# Two Helices Against a Cullin Neddylation Protein: A Walk Along the Interface

## The starting design and how it sits

Our target is the defective in cullin neddylation protein from *Umbelopsis*, or perhaps one domain of it. Proteins of this family help attach the small protein NEDD8 to cullins.

Target sequence: MGYFTKDEWMDGMRNLNVTNNEDLKAKIFDMEESLQDERQFKDFYSFVFPFAKTKTQKSMDVEVALALWEIVLKDRYAHVPLFIDFIRKQEPIKVVNKDQWTSFLDFCKVISVDLSNFDPLSSWPVLFDEYVEWRRDNGL

Against it we set a minibinder of 71 residues, our first incumbent.

Starting binder: NRRKRRMLAFFARQFKKFFPRLIERFKEIVEEEAEEGGGEEAREELARLLKLVLKLGYVLQKEYAKAIENQ

The predicted pose of the binder on its target:
Amino acid sequence: MGYFTKDEWMDGMRNLNVTNNEDLKAKIFDMEESLQDERQFKDFYSFVFPFAKTKTQKSMDVEVALALWEIVLKDRYAHVPLFIDFIRKQEPIKVVNKDQWTSFLDFCKVISVDLSNFDPLSSWPVLFDEYVEWRRDNGL
Amino acid sequence: NRRKRRMLAFFARQFKKFFPRLIERFKEIVEEEAEEGGGEEAREELARLLKLVLKLGYVLQKEYAKAIENQ
Repeated sequence: MGYFTKDEWMDGMRNLNVTNNEDLKAKIFDMEESLQDERQFKDFYSFVFPFAKTKTQKSMDVEVALALWEIVLKDRYAHVPLFIDFIRKQEPIKVVNKDQWTSFLDFCKVISVDLSNFDPLSSWPVLFDEYVEWRRDNGL
Repeated sequence: NRRKRRMLAFFARQFKKFFPRLIERFKEIVEEEAEEGGGEEAREELARLLKLVLKLGYVLQKEYAKAIENQ
């Protein structure tokens, strides 16, 4: 449960001088402002995948991906809770690959939550076709 | 600035080592919430911490890229 001690955290922070509240506040503020830009947000979202996946694996465990989608995207796109629900109920995958991860943000931006503009002939990952079908089959 | 780059790389490795433990704790809280109810405050607090860790990791990566660019 506590693999890192408080002291290990503080030592790392002191080495980078991130305990300087003024400098830390300024960098966080600048970053949060920049994330309002869609290009910067996509860059941040893309950073999360290699950061969170197992170093030796190409893919992220699905349970980790579900947690991160909730943390990073849930408040931005109505698709997110529905997609998480789909994965939990249908269990279509055990891992999320990089293409699925990066394409999901694009899907959320482009496809309306009512699915009215979804084209099954588009080049989305097959997982997203399955999500759309599941929603339509269940009146969601 | 080689010293800054080495320090940033070291700190980034520590975040990658620490982050899986935080995610496992988050998943535990979500499961406890589903089984017993309650715990939403703890989940939201840990979510805020995880967002902060991700944002700090992202900032550190961008500062490392800047340090390489300016050498």

Everything said here about structure and binding is computed; none of it has been measured in a laboratory.

How does the binder sit? Two of its helices touch the target. From helix 1, the binder's Phe11, Phe15, Phe19, Ile23 and Phe26 meet a largely apolar surface running from the target's Gly12, Met13 and Leu16, past Phe51 and Leu68, to Ala67 and Ile71. From helix 2, the binder's Leu54 and Tyr58 meet the target's Phe44, Phe47, Val48 and Phe51. Charges surround this core: binder Arg43 pairs with target Glu70, Lys55 with Glu32, Lys62 with Asp43, and Glu63 with Lys27.

Each mutant is compared with the incumbent, and replaces it only if it is predicted to bind better. Try to answer each question before reading on.

## The apolar core, seen from both helices

Q: How would Arg43Gln + Leu54Glu change the interaction with the target?

A: It would weaken it, by a large predicted margin, so the incumbent stays. In the incumbent, Arg43 pairs with the target's Glu70, and Leu54 lies against Phe44, Val48 and Phe51. The mutant has no trustworthy modelled pose, so its new contacts can't be read. A likely reason is that Glu54 brings a negative charge to an apolar patch, though Gln43 also gives up a charge pair.

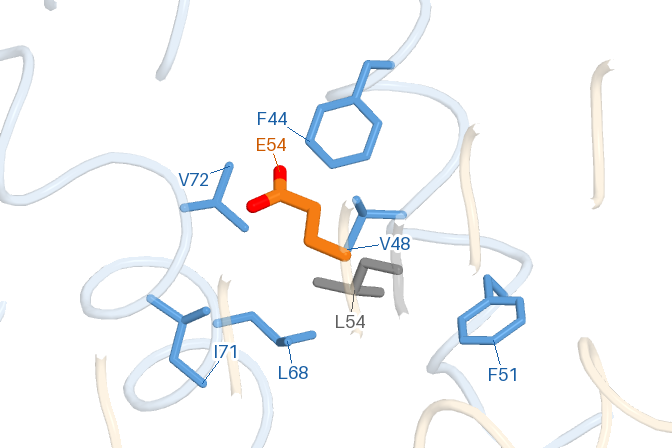
Leu54Glu, with the mutant laid onto the earlier design's pose: old side chain gray, new one orange, and the target's Phe44, Val48 and Phe51 in blue. The close-ups each come from a single predicted structure, whose polar contacts are dashed; the text goes by what most predictions agree on, which may be fewer bonds.

Q: Hypothetically, would Phe11Trp + Tyr58Leu make this binder worse at binding the target or better?

A: Worse, and predicted to be far worse; the incumbent holds. Phe11 rests on the target's Gly12, Met13 and Leu16. Tyr58 touches Met31, Asp43, Phe44 and Phe47, with a hydrogen bond to Asp43. The mutant's pose is too uncertain to show what replaces these. Leucine can't make that side-chain hydrogen bond, which may be part of the loss; the larger Trp11 may matter too.

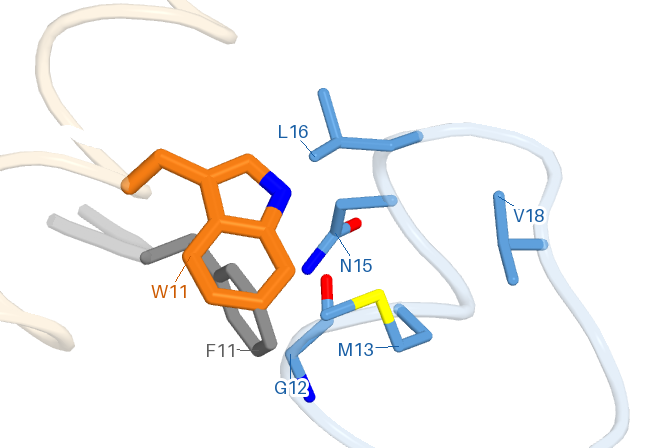
Phe11Trp beside the target's Gly12, Met13 and Leu16.

Q: How would you characterise the impact of Phe10Met + Phe15Trp on the bound state?

A: The bound state is destabilised, according to the prediction, and the incumbent is kept. Phe10 has no lasting contact with the target, while Phe15 sits on the target's Met13 and Phe51. No reliable pose shows where Trp15 goes. Tryptophan is apolar but bulkier than phenylalanine, so a poor fit is a reasonable guess.

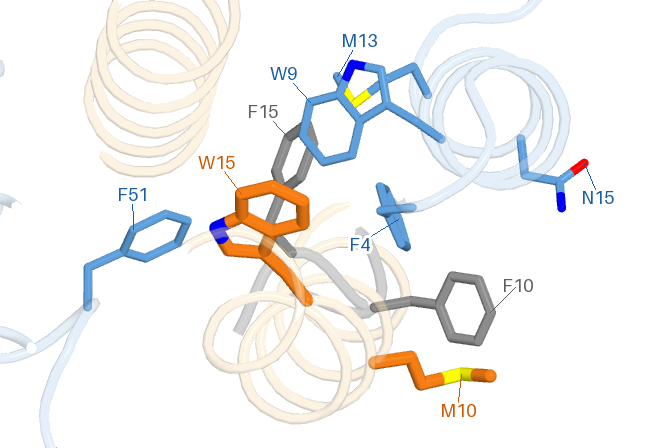
Phe15Trp and Phe10Met near the target's Trp9, Met13 and Phe51.

Q: Could you give me your best estimate of whether Phe19Tyr + Ile23Gln strengthens, weakens or preserves binding to the target?

A: Weakens, by this computed estimate, and strongly; the incumbent is unchanged. Phe19 lies against the target's Phe51, Ala52 and Leu68, and Ile23 against Val64 and Leu68. The mutant's own contacts remain unresolved. Both changes add polar groups where the neighbours are apolar, which probably costs binding, but the pair can't be split.

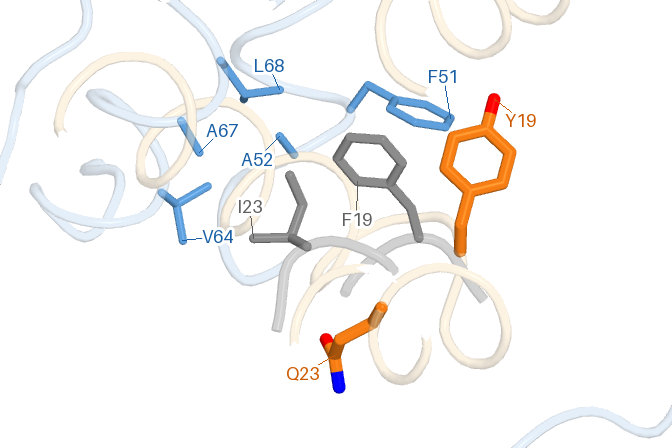
Phe19Tyr and Ile23Gln, with the mutant laid onto the earlier design's pose, near the target's Phe51, Ala52, Val64 and Leu68.

## The far end of helix 1 and its neighbours

Q: How would Phe26Ile + Val59Ile change the interaction with the target?

A: It would weaken it, with a large predicted drop, and the incumbent remains. Phe26 covers the target's Ala67 and Ile71; Val59, on helix 2, touches Lys27 and Met31. The model offers no dependable pose for the mutant. Both replacements are apolar, so polarity isn't the issue. Losing the aromatic ring at position 26 is one plausible cause.

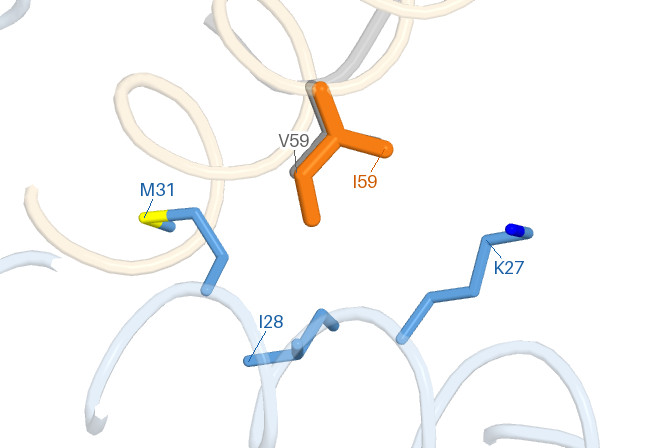
Val59Ile near the target's Lys27, Ile28 and Met31.

Q: Hypothetically, would Lys27His + Ala47Phe make this binder worse at binding the target or better?

A: Worse, the prediction says, so the incumbent survives. Lys27 lies along the target's Glu63, and Ala47 only grazes Ile71. What His27 and Phe47 do instead is unclear, as the pose isn't reliable. Phenylalanine is far larger than alanine and may not fit, but nothing here separates the two changes.

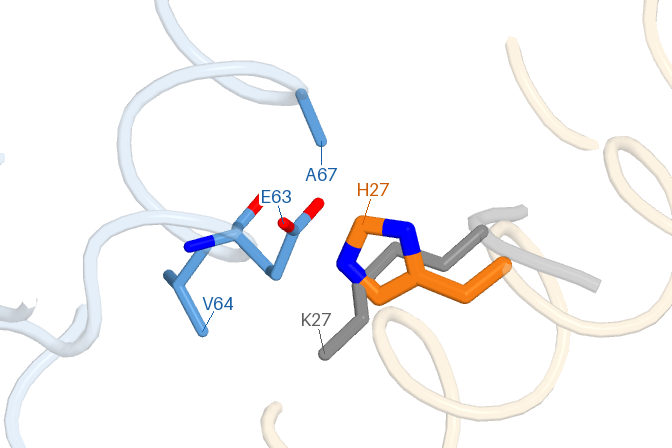
Lys27His near the target's Glu63, Val64 and Ala67.

## Tyr58 and the target's phenylalanines

Q: How would you characterise the impact of Tyr58Arg + Leu60Ser on the bound state?

A: The bound state is destabilised, heavily so in the prediction; the incumbent stands. Leu60 makes no steady contact with the target, whereas Tyr58 reaches Met31, Asp43, Phe44 and Phe47. Arg58 might be expected to like the negative Asp43, yet no firm pose shows it doing so. The lost aromatic ring is a likely factor beside two phenylalanines.

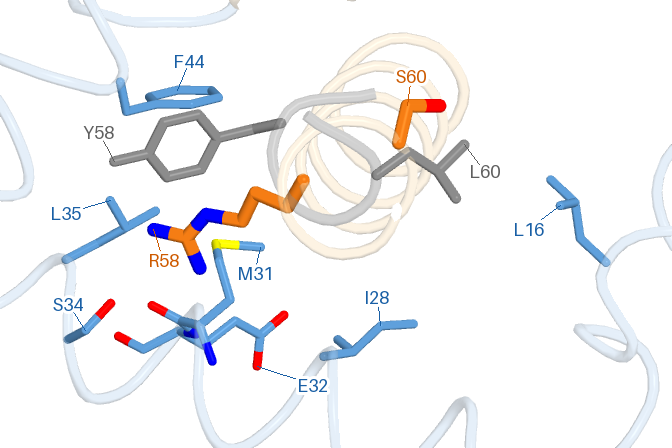
Tyr58Arg and Leu60Ser, with the mutant laid onto the earlier design's pose, near the target's Met31 and Phe44.

Q: Could you give me your best estimate of whether Phe19Trp + Arg25Leu + Tyr58Lys strengthens, weakens or preserves binding to the target?

A: Weakens, by this modelled estimate, and by a wide margin, leaving the incumbent in place. Phe19 gives up its known fit against the target's Phe51, Ala52 and Leu68, and Tyr58 its contacts around Asp43 and the phenylalanines. Arg25 has no steady contact to lose. The new arrangement can't be trusted. Lys58, like Arg58, lacks the ring, which may again contribute.

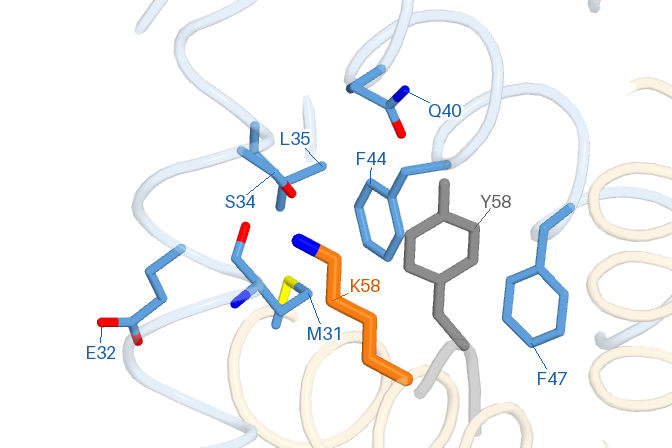
Tyr58Lys, with the mutant laid onto the earlier design's pose, near the target's Met31, Phe44 and Phe47.

Q: How would Phe19His + Leu54Ala + Lys55Arg change the interaction with the target?

A: It would weaken it, by a large predicted step, and the incumbent carries on. Phe19 and Leu54 both touch the target's Phe51; Lys55 lies against Met31 and Glu32 and pairs with Glu32. The mutant's contacts can't be read with confidence. Arg55 keeps the positive charge, so suspicion falls more on the smaller Ala54 and the more polar His19, without proof.

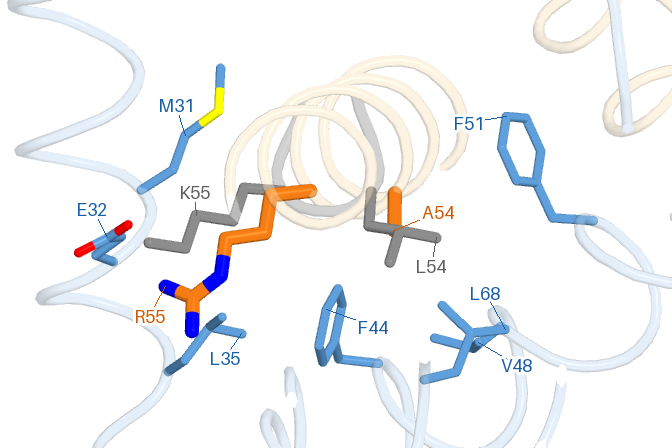
Lys55Arg and Leu54Ala near the target's Glu32, Phe44, Val48 and Phe51.

## The start of helix 1 and the charged rim

Q: Hypothetically, would Phe11Met + Lys62Gln make this binder worse at binding the target or better?

A: Neither better nor worse, as far as the prediction can tell, so the incumbent isn't replaced. Phe11 touches the target's Gly12, Met13 and Leu16; Met11 settles on Asn15 and Leu16. Lys62 pairs with Asp43, and Gln62 has no lasting contact. Methionine remains apolar, which may be enough at position 11. The Lys62 charge pair looks dispensable here, unless one change hides the other's effect.

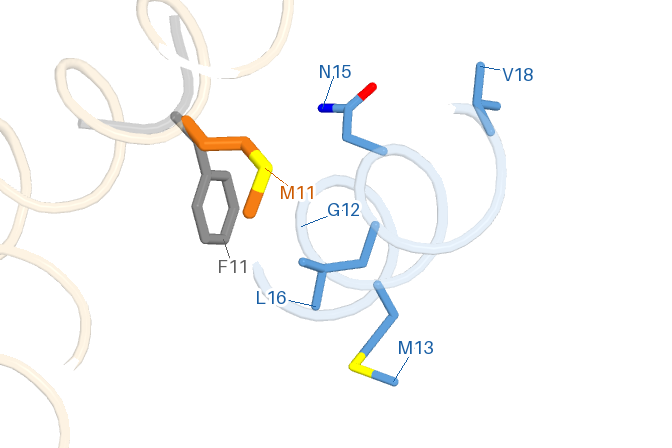
Phe11Met near the target's Gly12, Met13, Asn15 and Leu16.

Q: How would you characterise the impact of Phe26Val + Leu54His + Leu60Phe on the bound state?

A: The bound state is destabilised, and the predicted damage is large; the incumbent remains. Phe26 normally covers the target's Ala67 and Ile71, and Leu54 covers Phe44, Val48 and Phe51. Leu60 has no firm contact. Without a sound pose the replacements can't be traced. Polar His54 in an apolar patch is a fair suspect, and so is the smaller, ringless Val26.

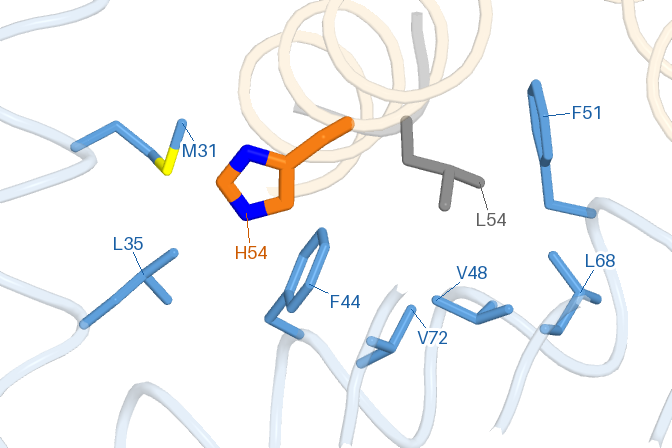
Leu54His, with the mutant laid onto the earlier design's pose, near the target's Phe44, Val48 and Phe51.

Q: Could you give me your best estimate of whether Phe11His + Phe26Leu strengthens, weakens or preserves binding to the target?

A: Weakens, by this computational estimate, and the incumbent is retained. Phe11 sits on the target's Gly12, Met13 and Leu16, and Phe26 on Ala67 and Ile71. Neither replacement can be placed reliably. His11 is more polar than the phenylalanine it replaces, which may suit Met13 and Leu16 poorly, but Leu26 could be equally to blame.

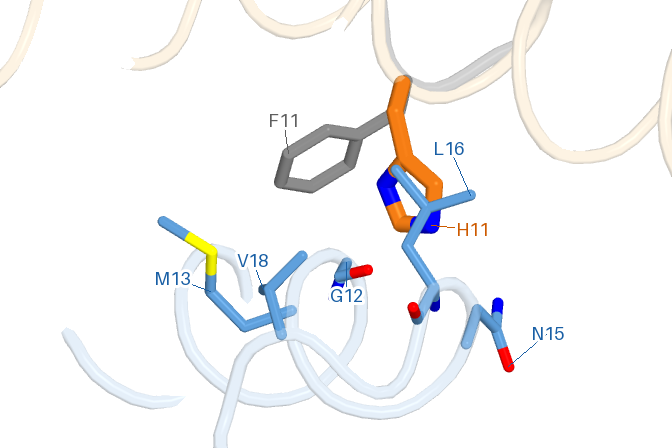
Phe11His, with the mutant laid onto the earlier design's pose, near the target's Gly12, Met13 and Leu16.

Q: How would Phe18Leu + Tyr58Leu + Glu63Gly change the interaction with the target?

A: It would weaken it, greatly by prediction, so the incumbent is untouched. Phe18 touches the target's Trp9, Tyr58 hydrogen-bonds to Asp43, and Glu63 pairs with Lys27. No clear pose emerges for the mutant. Gly63 has no side chain to answer Lys27's charge, a probable cost, though three changes share the result.

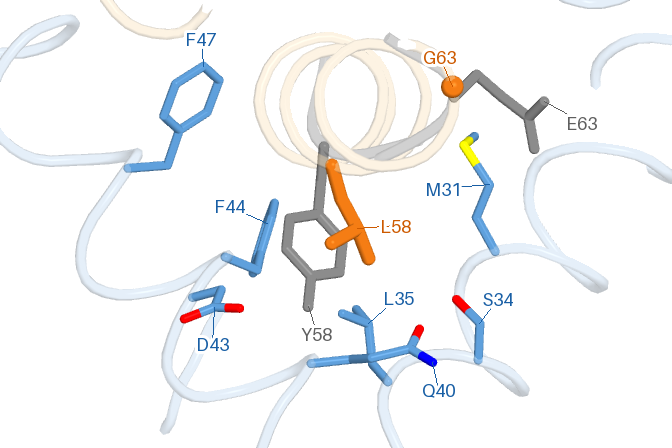
Tyr58Leu and Glu63Gly near the target's Met31, Asp43, Phe44 and Phe47.

## The flank of helix 1 and the small residue of helix 2

Q: Hypothetically, would Ala12Leu + Lys16Arg make this binder worse at binding the target or better?

A: Better, the prediction says, and this mutant becomes the new incumbent. Yet the contacts hardly move: position 12 has no steady contact before or after, and Arg16 lies on the target's Phe51 just as Lys16 does. The contacts don't explain the gain.

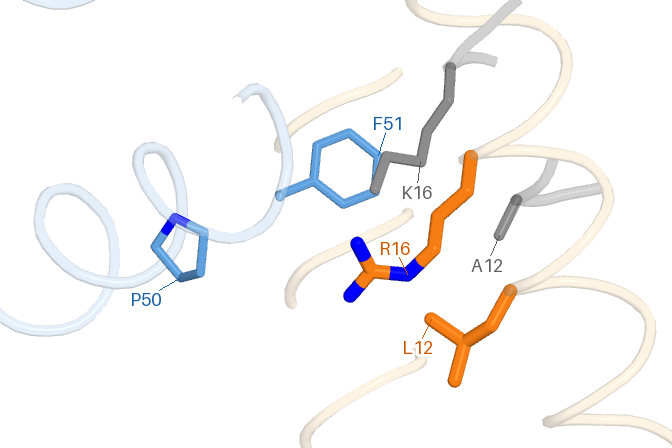
Lys16Arg and Ala12Leu near the target's Pro50 and Phe51.

Q: Starting from that design, how would you characterise the impact of Arg21Lys + Lys27Ile + Gly57Ala on the bound state?

A: The bound state is stabilised, by a large predicted margin, and the mutant takes over as incumbent. Lys27 only brushes the target's Glu63, while Ile27 rests on Glu63 and Val64. Gly57 just reaches Phe47; Ala57 touches Phe47 and Phe51. Arg21's faint touch on Phe4 disappears. Elsewhere, binder Met7 gains Leu16 and Phe11 gains Gly12. Added apolar contact is a sensible explanation, but the three changes share the credit.

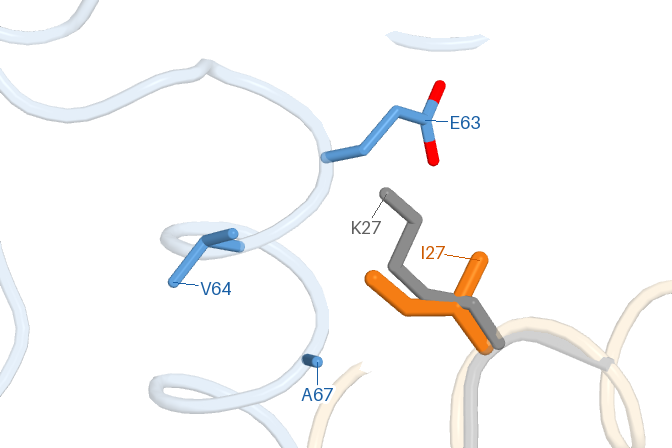
Lys27Ile, with the old binder laid onto the new pose, near the target's Glu63, Val64 and Ala67.

## Position 59 and the upper face of helix 2

Q: Could you give me your best estimate of whether Leu22Ile + Phe26Leu + Val59Met strengthens, weakens or preserves binding to the target?

A: Weakens, by this predicted estimate, and severely; the incumbent stays. Phe26 covers the target's Ala67, Glu70 and Ile71, but Leu26 merely skims Ala67 and Ile71. Met59 keeps Met31 and adds Lys27. Position 22 has no steady contact either way. Binder Met7 loses Leu16, and Glu63 loses Lys27. The smaller Leu26 probably covers its patch less well, though it isn't tested alone.

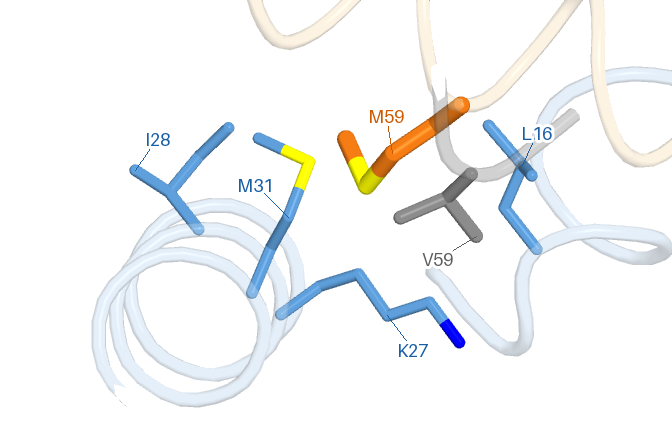
Val59Met near the target's Leu16, Lys27, Ile28 and Met31.

Q: How would Arg43Lys + Leu50Ala + Val59Met change the interaction with the target?

A: It likely wouldn't change it, on this prediction, so the incumbent keeps its place. Lys43 still pairs with the target's Glu70, and Ala50 still touches Ile71. Met59 trades Met31 for Leu16. Other contacts come and go: binder Ile27 gains Ala67, while Glu63 loses Lys27. Gains and losses may simply balance.

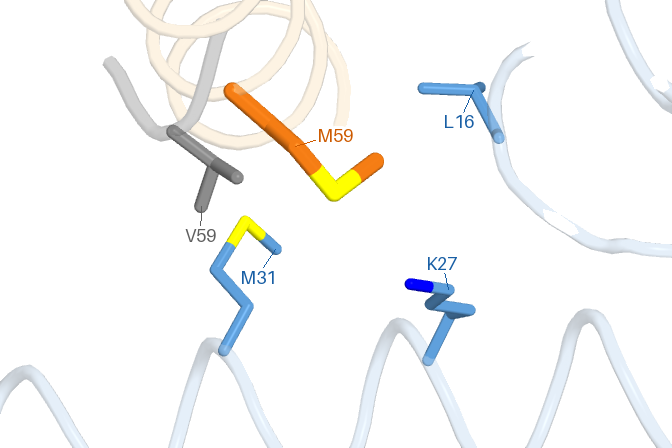
Val59Met near the target's Leu16, Lys27 and Met31.

Q: Hypothetically, would Leu46Ile + Ala57Tyr make this binder worse at binding the target or better?

A: Worse, with a large predicted loss, and the incumbent is kept. Tyr57 still touches the target's Phe47 and Phe51, as Ala57 does, and position 46 has no steady contact in either design. But binder Phe11 loses Gly12 and Leu54 loses Val48. Tyrosine is much bulkier than alanine and may disturb its surroundings.

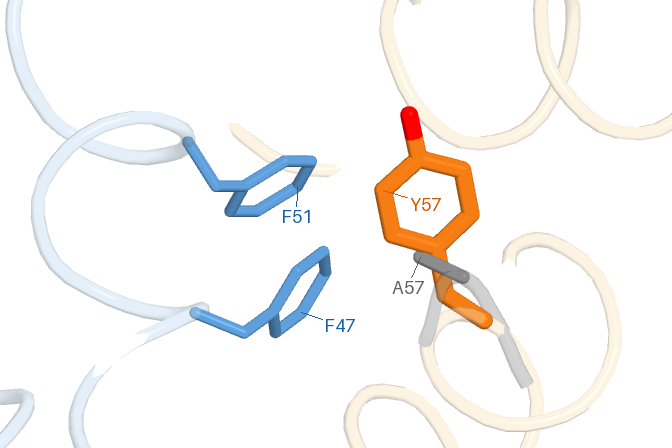
Ala57Tyr near the target's Phe47 and Phe51.

Q: How would you characterise the impact of Arg16Gln + Leu46Arg + Leu52Ile on the bound state?

A: The bound state is destabilised, very markedly in the prediction, and the incumbent holds. Arg16 rests on the target's Phe51; positions 46 and 52 have no steady contact. The mutant's pose is unreliable, so the cause stays open. The shorter, uncharged Gln16 may cover Phe51 less well.

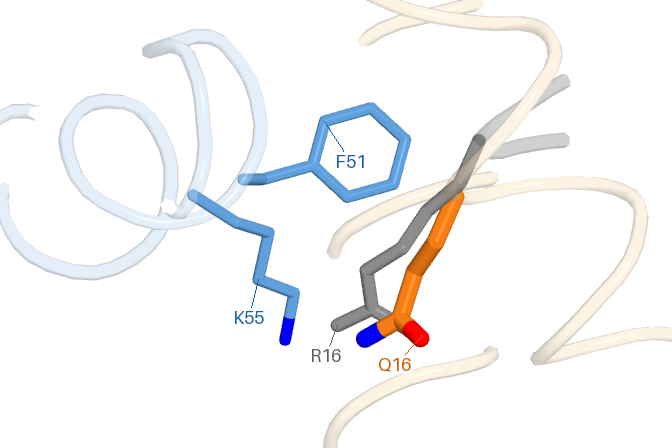
Arg16Gln, with the mutant laid onto the earlier design's pose, near the target's Phe51.

## The whole interface

The best design overall is the current incumbent, which carries Ala12Leu, Lys16Arg, Arg21Lys, Lys27Ile and Gly57Ala. It is predicted to bind far better than the starting design, and its modelled interface is confident.

Final binder: NRRKRRMLAFFLRQFRKFFPKLIERFIEIVEEEAEEGGGEEAREELARLLKLVLKLAYVLQKEYAKAIENQ

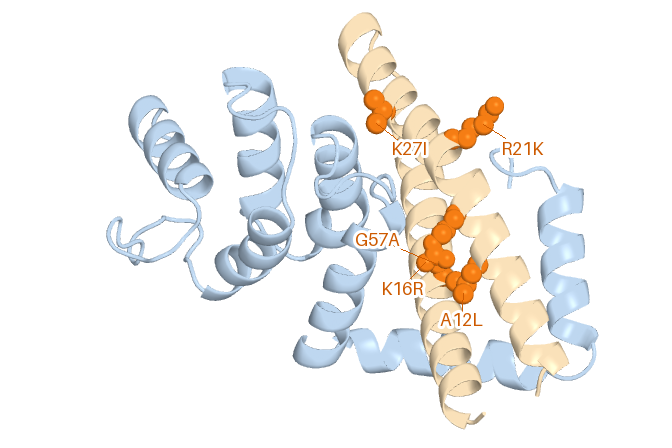
The whole final complex, with the target pale blue, the binder pale orange, and the side chains that differ from the start as orange spheres.

What, then, does this target want? The predictions favor an apolar core. On the binder, Phe19, Ile23 and Phe26 face the target's Phe51, Val64, Ala67, Leu68 and Ile71, while Leu54 faces Phe44, Val48 and Phe51. Every mutant that alters any of these four loses, whether the replacement is polar, smaller or bulkier, though always in company with other changes. Position 11 looks looser: methionine appears in an even result, tryptophan and histidine only in losing ones.

Tyr58 deserves particular care. It joins an aromatic ring to a hydrogen bond with the target's Asp43, and leucine, arginine and lysine all appear there only in large predicted losses. At position 57 the predictions favor something small: alanine belongs to the best design, and tyrosine to a heavy loss. At position 27, isoleucine beside Val64 belongs to a winning set.

Around the rim, a positive residue at 43 suits the target's Glu70, and lysine seems to serve as well as arginine. Keeping Lys55 near Glu32 and Glu63 near Lys27 is sensible, though neither is tested alone. The Lys62 pair with Asp43 seems less essential. What the predictions advise against is putting charge or polarity into the apolar core, or bulk where the fit is already close.